# Fitting a minibinder to an anti-anti-sigma factor

A lone histidine sits among the leucines and isoleucines of a largely helical site on an anti-anti-sigma factor from Paenibacillus, the target here. A 65-residue minibinder meets this surface with two helices. All structures and binding outcomes below come from computation, and none has been measured.

Target sequence: MHLQVETVFEESEYTIMLKGLVDYSTIDQFSFHPPEQTSQITLDLSEVEFIDSTGIGTILSVIHYAGERQIGVEFEGLNDATQELFETLGVFKIMEALLRERC

Starting binder, the first running best: QERSRSYRERLLELLKSLQVVLEYYWKILENSGNSEFSEEIKKNISEIKKRIPKIEKEFEKIIAQ

This is the structural model for those sequences.
């Protein structure tokens, strides 16, 4: 059971592509290091097969990191199941709050 | 039996995931003052807190079987 993390940086956009399992057993394989010029982080979830509560926490930690630095965040490749899960958990609401920053 | 176990596992993960979301809302409140924003966050927290006991009650019914 594996997680593959691929990153691409182009024109101030840092894309993180997650492939496979994003859960307690694979999360140690996750890391990200956006360059200083990054203005946008894109989380590409199109090849995510499964995500648990640890995976949700990891996604929120990326959004929180971005919000602290006024970096934008977008999701790509949300399939219907992931979209529905995120709506049920209120991920889009908490993302808006984290990115709005308390300043 | 197997369907019940799968349903139980999904409910548990949902509860854990909601708890993670709550933890991030608390982080936001720690750094916010009193405002329309902080009141919106408190409202979102309240909605999640209302969901959790309903999920826990359903989970307890499954365990008791």
């Amino acid at each position: 059971m594996h997680l593959q993390v691929e990153t691409v940086f182009e024109e101030s956009e840092y894309t993180i592509m997650l492939k496979g399992l994003v859960d307690y057993s694979t999360i140690d394989q996750f890391s990200f290091h956006p360059p200083e010029q990054t203005s946008q982080i894109t989380l590409d979830l199109s090849e995510v097969e499964f995500i648990d509560s640890t995976g949700i926490g990891t996604i929120l930690s990326v959004i929180h990191y971005a919000g602290e630095r006024q970096i934008g965040v977008e999701f790509e490749g949300l399939n219907d199941a992931t979209q529905e899960l995120f709506e049920t958990l209120g991920v889009f609401k908490i993302m808006e709050a984290l990115l709005r920053e308390r300043c | 039996q197997e369907r019940s176990r799968s349903y139980r596992e999904r409910l548990l993960e949902l509860l854990k995931s909601l708890q993670v979301v709550l933890e991030y809302y608390w982080k936001i409140l720690e750094n916010s003052g009193n405002s329309e924003f902080s009141e919106e966050i408190k409202k979102n927290i309240s909605e999640i807190k209302k969901r959790i006991p309903k999920i826990e009650k359903e989970f307890e019914k499954i365990i008791a079987q």

## Contacts along both helices

The first mutant, L14A/F37S, is computed to be strongly unfavorable. Binder Leu14 on helix 1 rests against target Thr88 and Leu89, and Phe37 on helix 2 against target Ala97 and Arg100. Shrinking both leaves no reliable bound model, plausibly because too much nonpolar surface disappears.

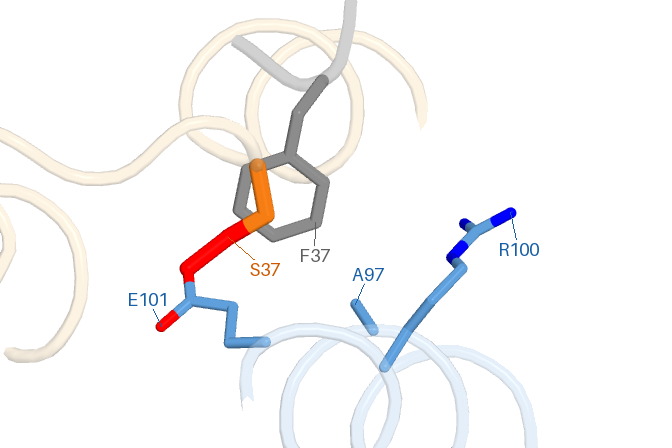
F37S near target Ala97, Arg100 and Glu101, with the old side chain gray, the new one orange and target residues blue. Throughout, dashed lines are the polar contacts of just the one model drawn; the text follows the consensus of the predictions, so the two can differ.

E40T/R51Q is heavily disfavored by the calculation. On helix 2, Glu40 forms a salt bridge with target Arg100, while Arg51 hydrogen-bonds to the backbone of target Thr88. With shorter, uncharged residues at both positions, the binder's placement becomes uncertain.

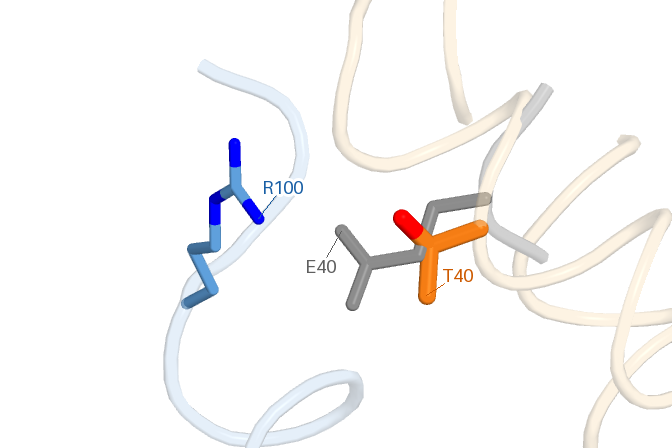
E40T, overlaid on the earlier design's pose, beside target Arg100.

E13K/K27E is predicted to be highly deleterious. Binder Glu13 lies near the like charge of target Asp52 but also hydrogen-bonds to target Ser53; binder Lys27 has no steady partner. No dependable complex emerges, perhaps because lysine cannot accept the hydrogen bonds that glutamate can.

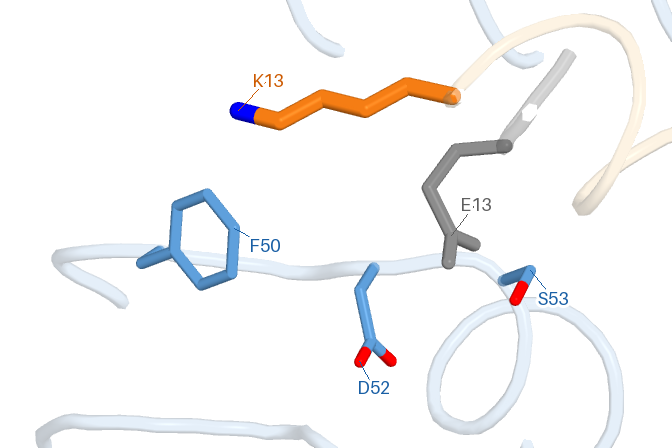
E13K with target Phe50, Asp52 and Ser53.

## The patch around target His64

With Y24F, the modelled interface improves. This helix 1 ring keeps target Leu60, His64, Ile94 and Leu98 as neighbors but leaves Ser61. Packing shifts elsewhere too: binder Phe37 gains target Leu98, for example, while binder Val21 loses target Ile94. A mostly greasy patch probably suits a ring with no hydroxyl to bury. Y24F becomes the running best.

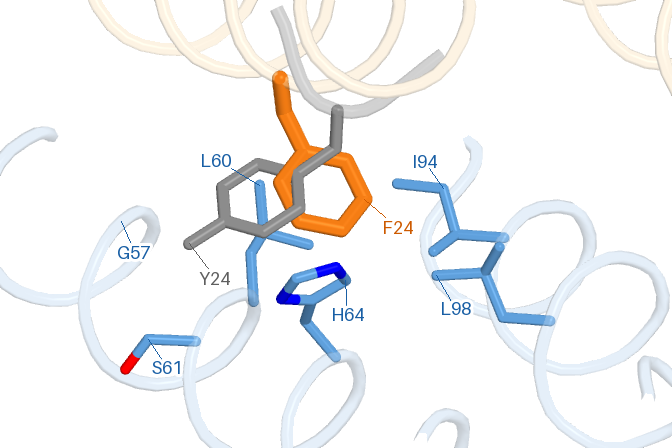
Y24F among target Gly57, Leu60, Ser61, His64, Ile94 and Leu98.

## Around the binder's connecting loop

The calculation strongly disfavors I28M/E40D. Met28 on helix 1 still touches target Leu98, and binder Asp40 keeps the salt bridge to target Arg100 but loses glutamate's contact with target Ala97. Methionine's flexibility or aspartate's shorter reach could be responsible.

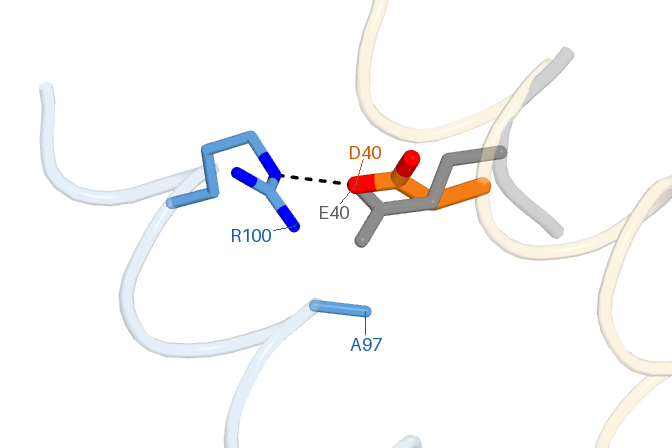
E40D beside target Ala97 and Arg100.

E36R is computed to be unfavorable. Neither side chain at this helix 2 position holds a lasting target contact, and binder Glu47 even gains a salt bridge to target Lys93. The contacts do not explain the loss.

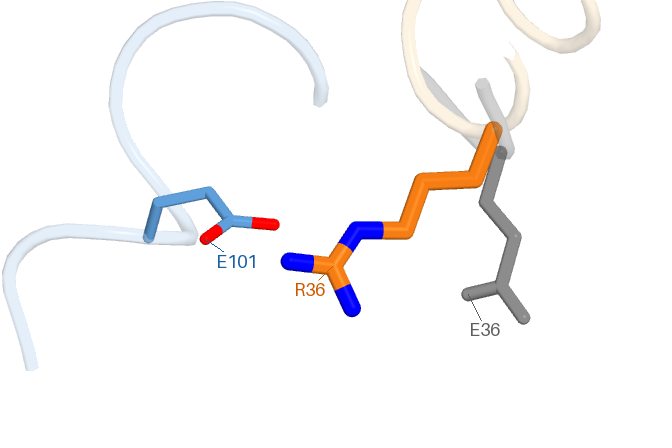
E36R near target Glu101.

N34S is predicted to be roughly neutral. It exchanges small polar residues in the binder's loop, neither of which engages the target, and is not carried forward.

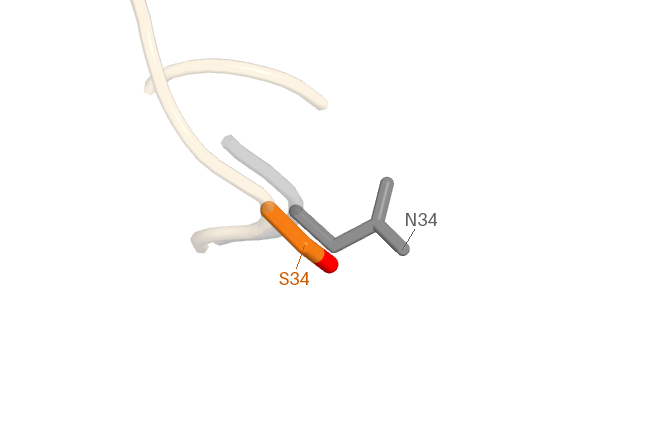
N34S, with no target residue close enough to draw.

For S32T/E36R, the modelled interface deteriorates. Binder loop position 32 has no steady partner before or after, while Arg36 now forms a salt bridge with target Glu101. A new ion pair evidently need not improve a design.

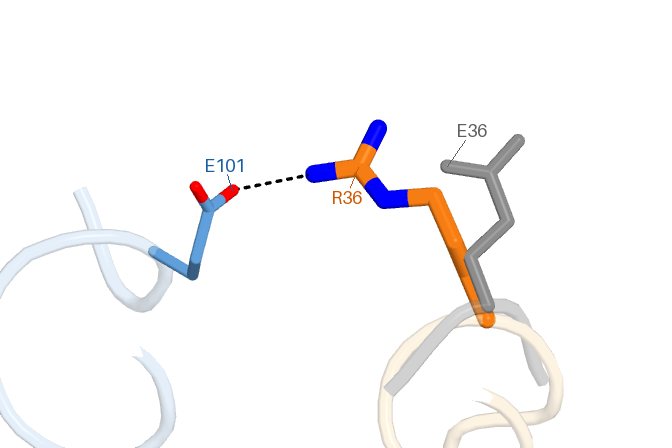
E36R and target Glu101 in the double mutant.

## The helical faces toward target Leu89 and Ala97

E13P/S17K is strongly disfavored by the calculation. Binder Glu13 hydrogen-bonds to the backbone of target Ser53, and binder Ser17 fits against target Ser53 and Leu89. The mutant cannot be placed reliably. Proline may distort helix 1, and lysine may be too long and charged for serine's spot.

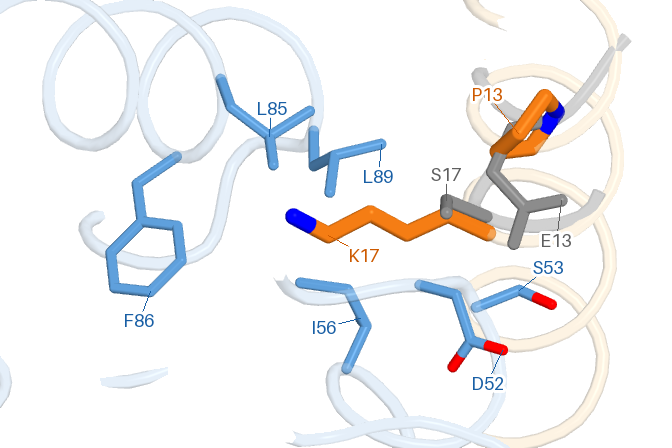
S17K and E13P, overlaid on the earlier pose, with target Asp52, Ser53, Ile56, Leu85, Phe86 and Leu89.

V21D/Y25F is predicted to be severely deleterious. On helix 1, Val21 grazes target Leu60, Leu89 and Ile94, and Tyr25 leans on that same Ile94. No convincing complex results. Burying aspartate's charge is a likely cause, though the missing tyrosine hydroxyl may contribute.

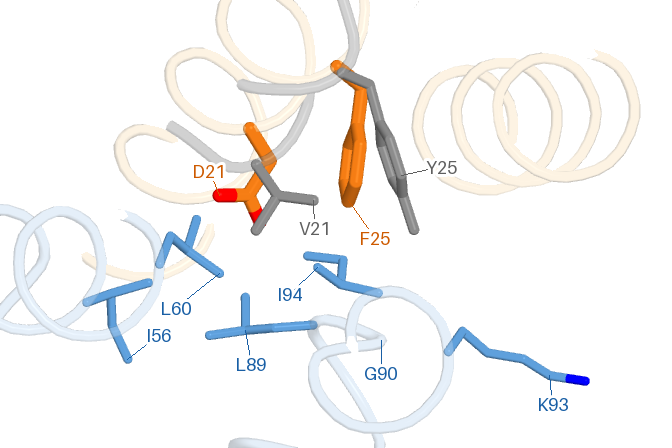
Y25F and V21D, overlaid on the earlier pose, with target Ile56, Leu60, Leu89, Gly90, Lys93 and Ile94.

I41K alone is computed to be very unfavorable. Ile41 on helix 2 only brushes target Ala97, yet lysine there leaves the binding arrangement unresolved. Even a lightly engaged position may have surroundings that cannot accommodate a charge.

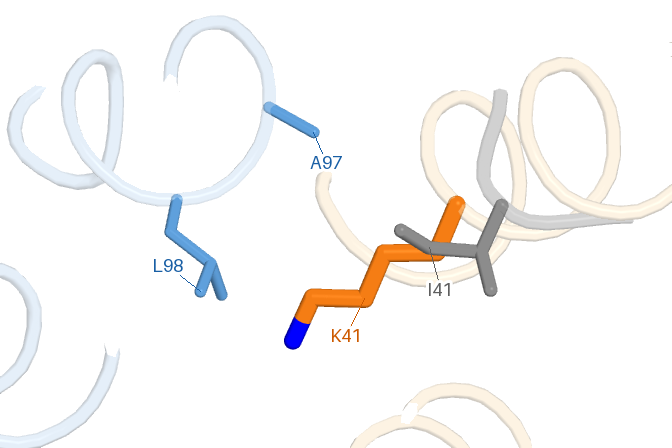
I41K beside target Ala97 and Leu98.

## The edge at target Thr88

The modelled interface deteriorates sharply with R51N. Binder Arg51 lies against target Thr88 and hydrogen-bonds to its backbone, whereas Asn51 keeps no steady contact. Asparagine can donate hydrogen bonds too, but it is probably too short to deliver one here.

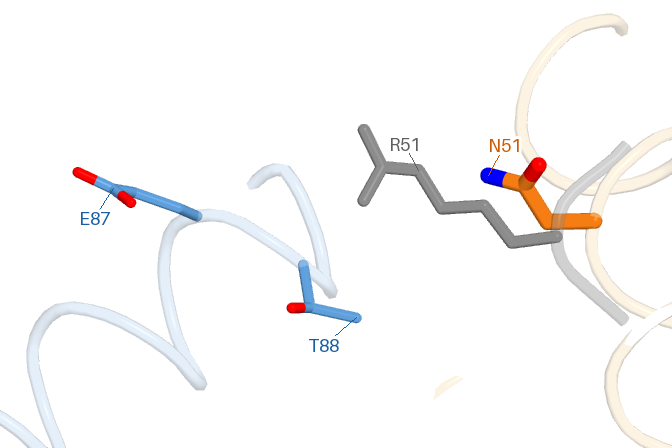
R51N with target Glu87 and Thr88.

## Side-chain shape across the nonpolar face

F24Y/I48F is heavily disfavored by the calculation. It restores the hydroxyl facing the target's His64 patch and enlarges Ile48, which meets target Leu89 from helix 2. No trustworthy bound model remains. Tyrosine is already the less favored ring, and Phe48 may add crowding.

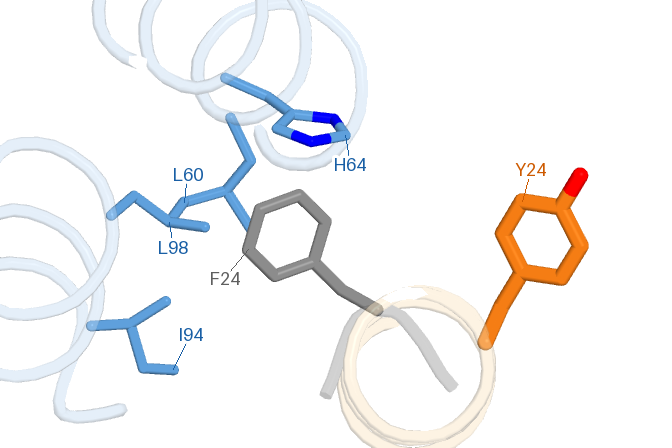
F24Y among target Leu60, His64, Ile94 and Leu98.

The prediction for K16N/V20L is strongly deleterious. On helix 1, Lys16 skims target Ser53 and Val20 sits against it. Leucine may need more room than is available, but with the mutant's placement uncertain, neither mutation can be singled out.

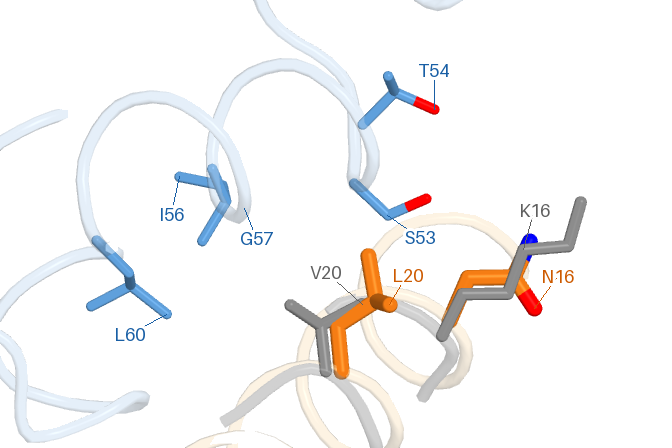
V20L and K16N with target Ser53, Thr54, Ile56, Gly57 and Leu60.

L14V/I41M is computed to be highly unfavorable. Binder Leu14 packs against target Thr88, while the shorter valine makes only glancing contact with target Leu85, Thr88 and Leu89. Binder Met41 engages target Ala97 more fully than isoleucine does. Looser packing at 14, or valine's lower helix propensity, may outweigh that added contact.

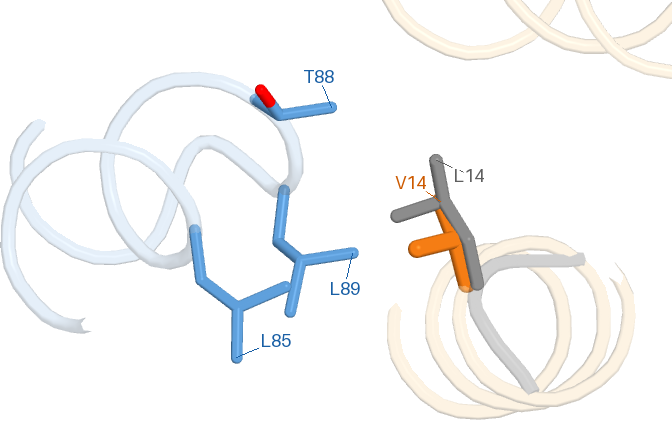
L14V near target Leu85, Thr88 and Leu89.

Under F24A/I28L, the modelled interface deteriorates drastically. Alanine removes the ring that spans the target's His64 patch, and leucine reshapes the side chain touching target Leu98. The binder has no well-defined placement, plausibly because a methyl group cannot fill the ring's space.

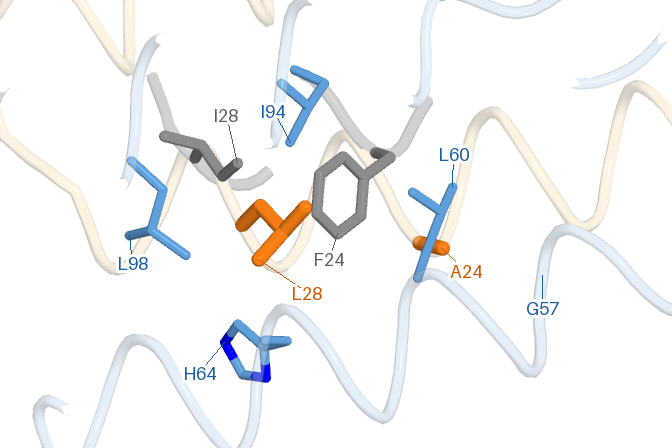
F24A and I28L with target Gly57, Leu60, His64, Ile94 and Leu98.

F24M is disfavored by the calculation. Methionine reaches the same target residues as phenylalanine: Leu60, His64, Ile94 and Leu98. Elsewhere, binder Leu14 gains target Leu89 and binder Glu40 loses target Ala97. A flat, rigid ring may fill this patch better than a flexible chain.

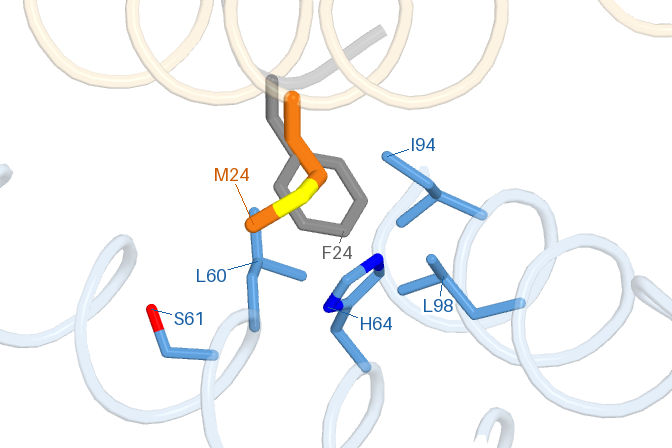
F24M among target Leu60, Ser61, His64, Ile94 and Leu98.

## The two ends of the interface

F37L/R51K is predicted to be beneficial. Binder Leu37 preserves phenylalanine's contacts with target Ala97 and Leu98. Binder Lys51 stays against target Thr88 and hydrogen-bonds to the target backbone at both Glu87 and Thr88, while binder Val20 slips off target Ser53. The added hydrogen bond may help, but neither mutation is tested alone. Both join Y24F in the running best.

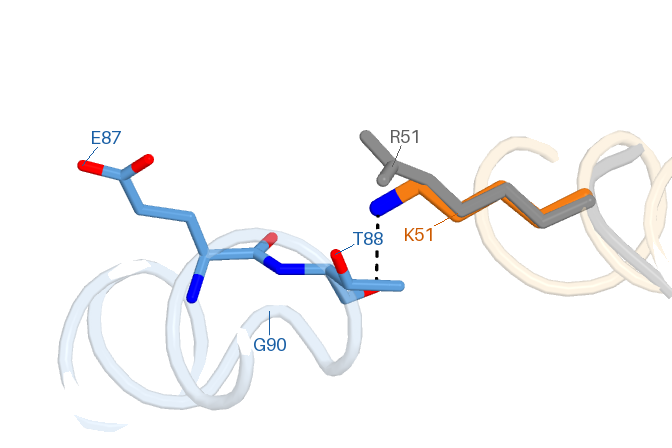
R51K with target Glu87, Thr88 and Gly90.

I28M/E36R is computed to be strongly unfavorable. In the running best, Ile28 touches target His64 and Leu98; methionine keeps only Leu98, and binder Arg36 finds no steady partner. Among other shifts, binder Leu14 loses target Thr88. Both mutants carrying Met28 fare very poorly, suggesting a preference for branched isoleucine, though each includes a second mutation.

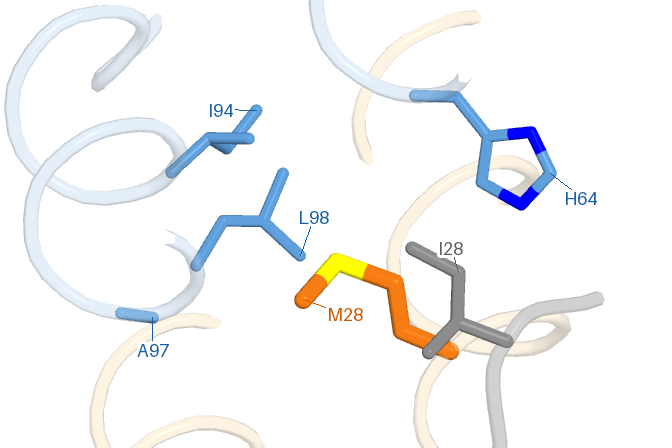
I28M with target His64, Ile94, Ala97 and Leu98.

## What this target wants from a binder

The best design overall carries Y24F/F37L/R51K: QERSRSYRERLLELLKSLQVVLEFYWKILENSGNSELSEEIKKNISEIKKKIPKIEKEFEKIIAQ

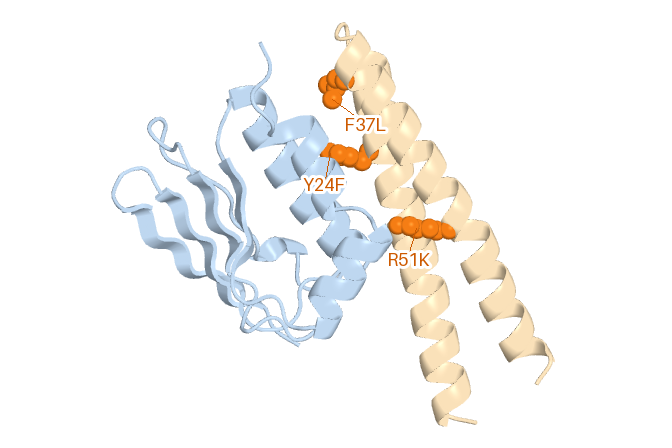
The final complex, with the target pale blue, the binder pale orange and side chains that differ from the start as orange spheres.

The predictions favor a closely fitted nonpolar face. At binder position 24, phenylalanine is preferred over tyrosine or methionine against target Leu60, His64, Ile94 and Leu98. Binder Tyr25, Ile28 and Leu37 extend that packing along the target's Ile94 to Leu98 stretch, while binder Leu14, Leu18, Ile48 and the small Ser17 cover target Thr88 and Leu89.

Around this face, the predictions favor polar side chains with reach. Position 51 suits a long, positive hydrogen-bond donor directed at the target backbone near Thr88. The best design also keeps glutamates at 13, 40 and 47, paired respectively with target Ser53, Arg100 and Lys93.

The clearest things to avoid, judging from single mutants, are lysine at binder position 41, arginine at 36 and the short asparagine at 51. More tentatively, the double mutants argue against a charge at 21, proline in helix 1, methionine at 28, smaller side chains at 14 or 24, and extra bulk at 17, 20 or 48.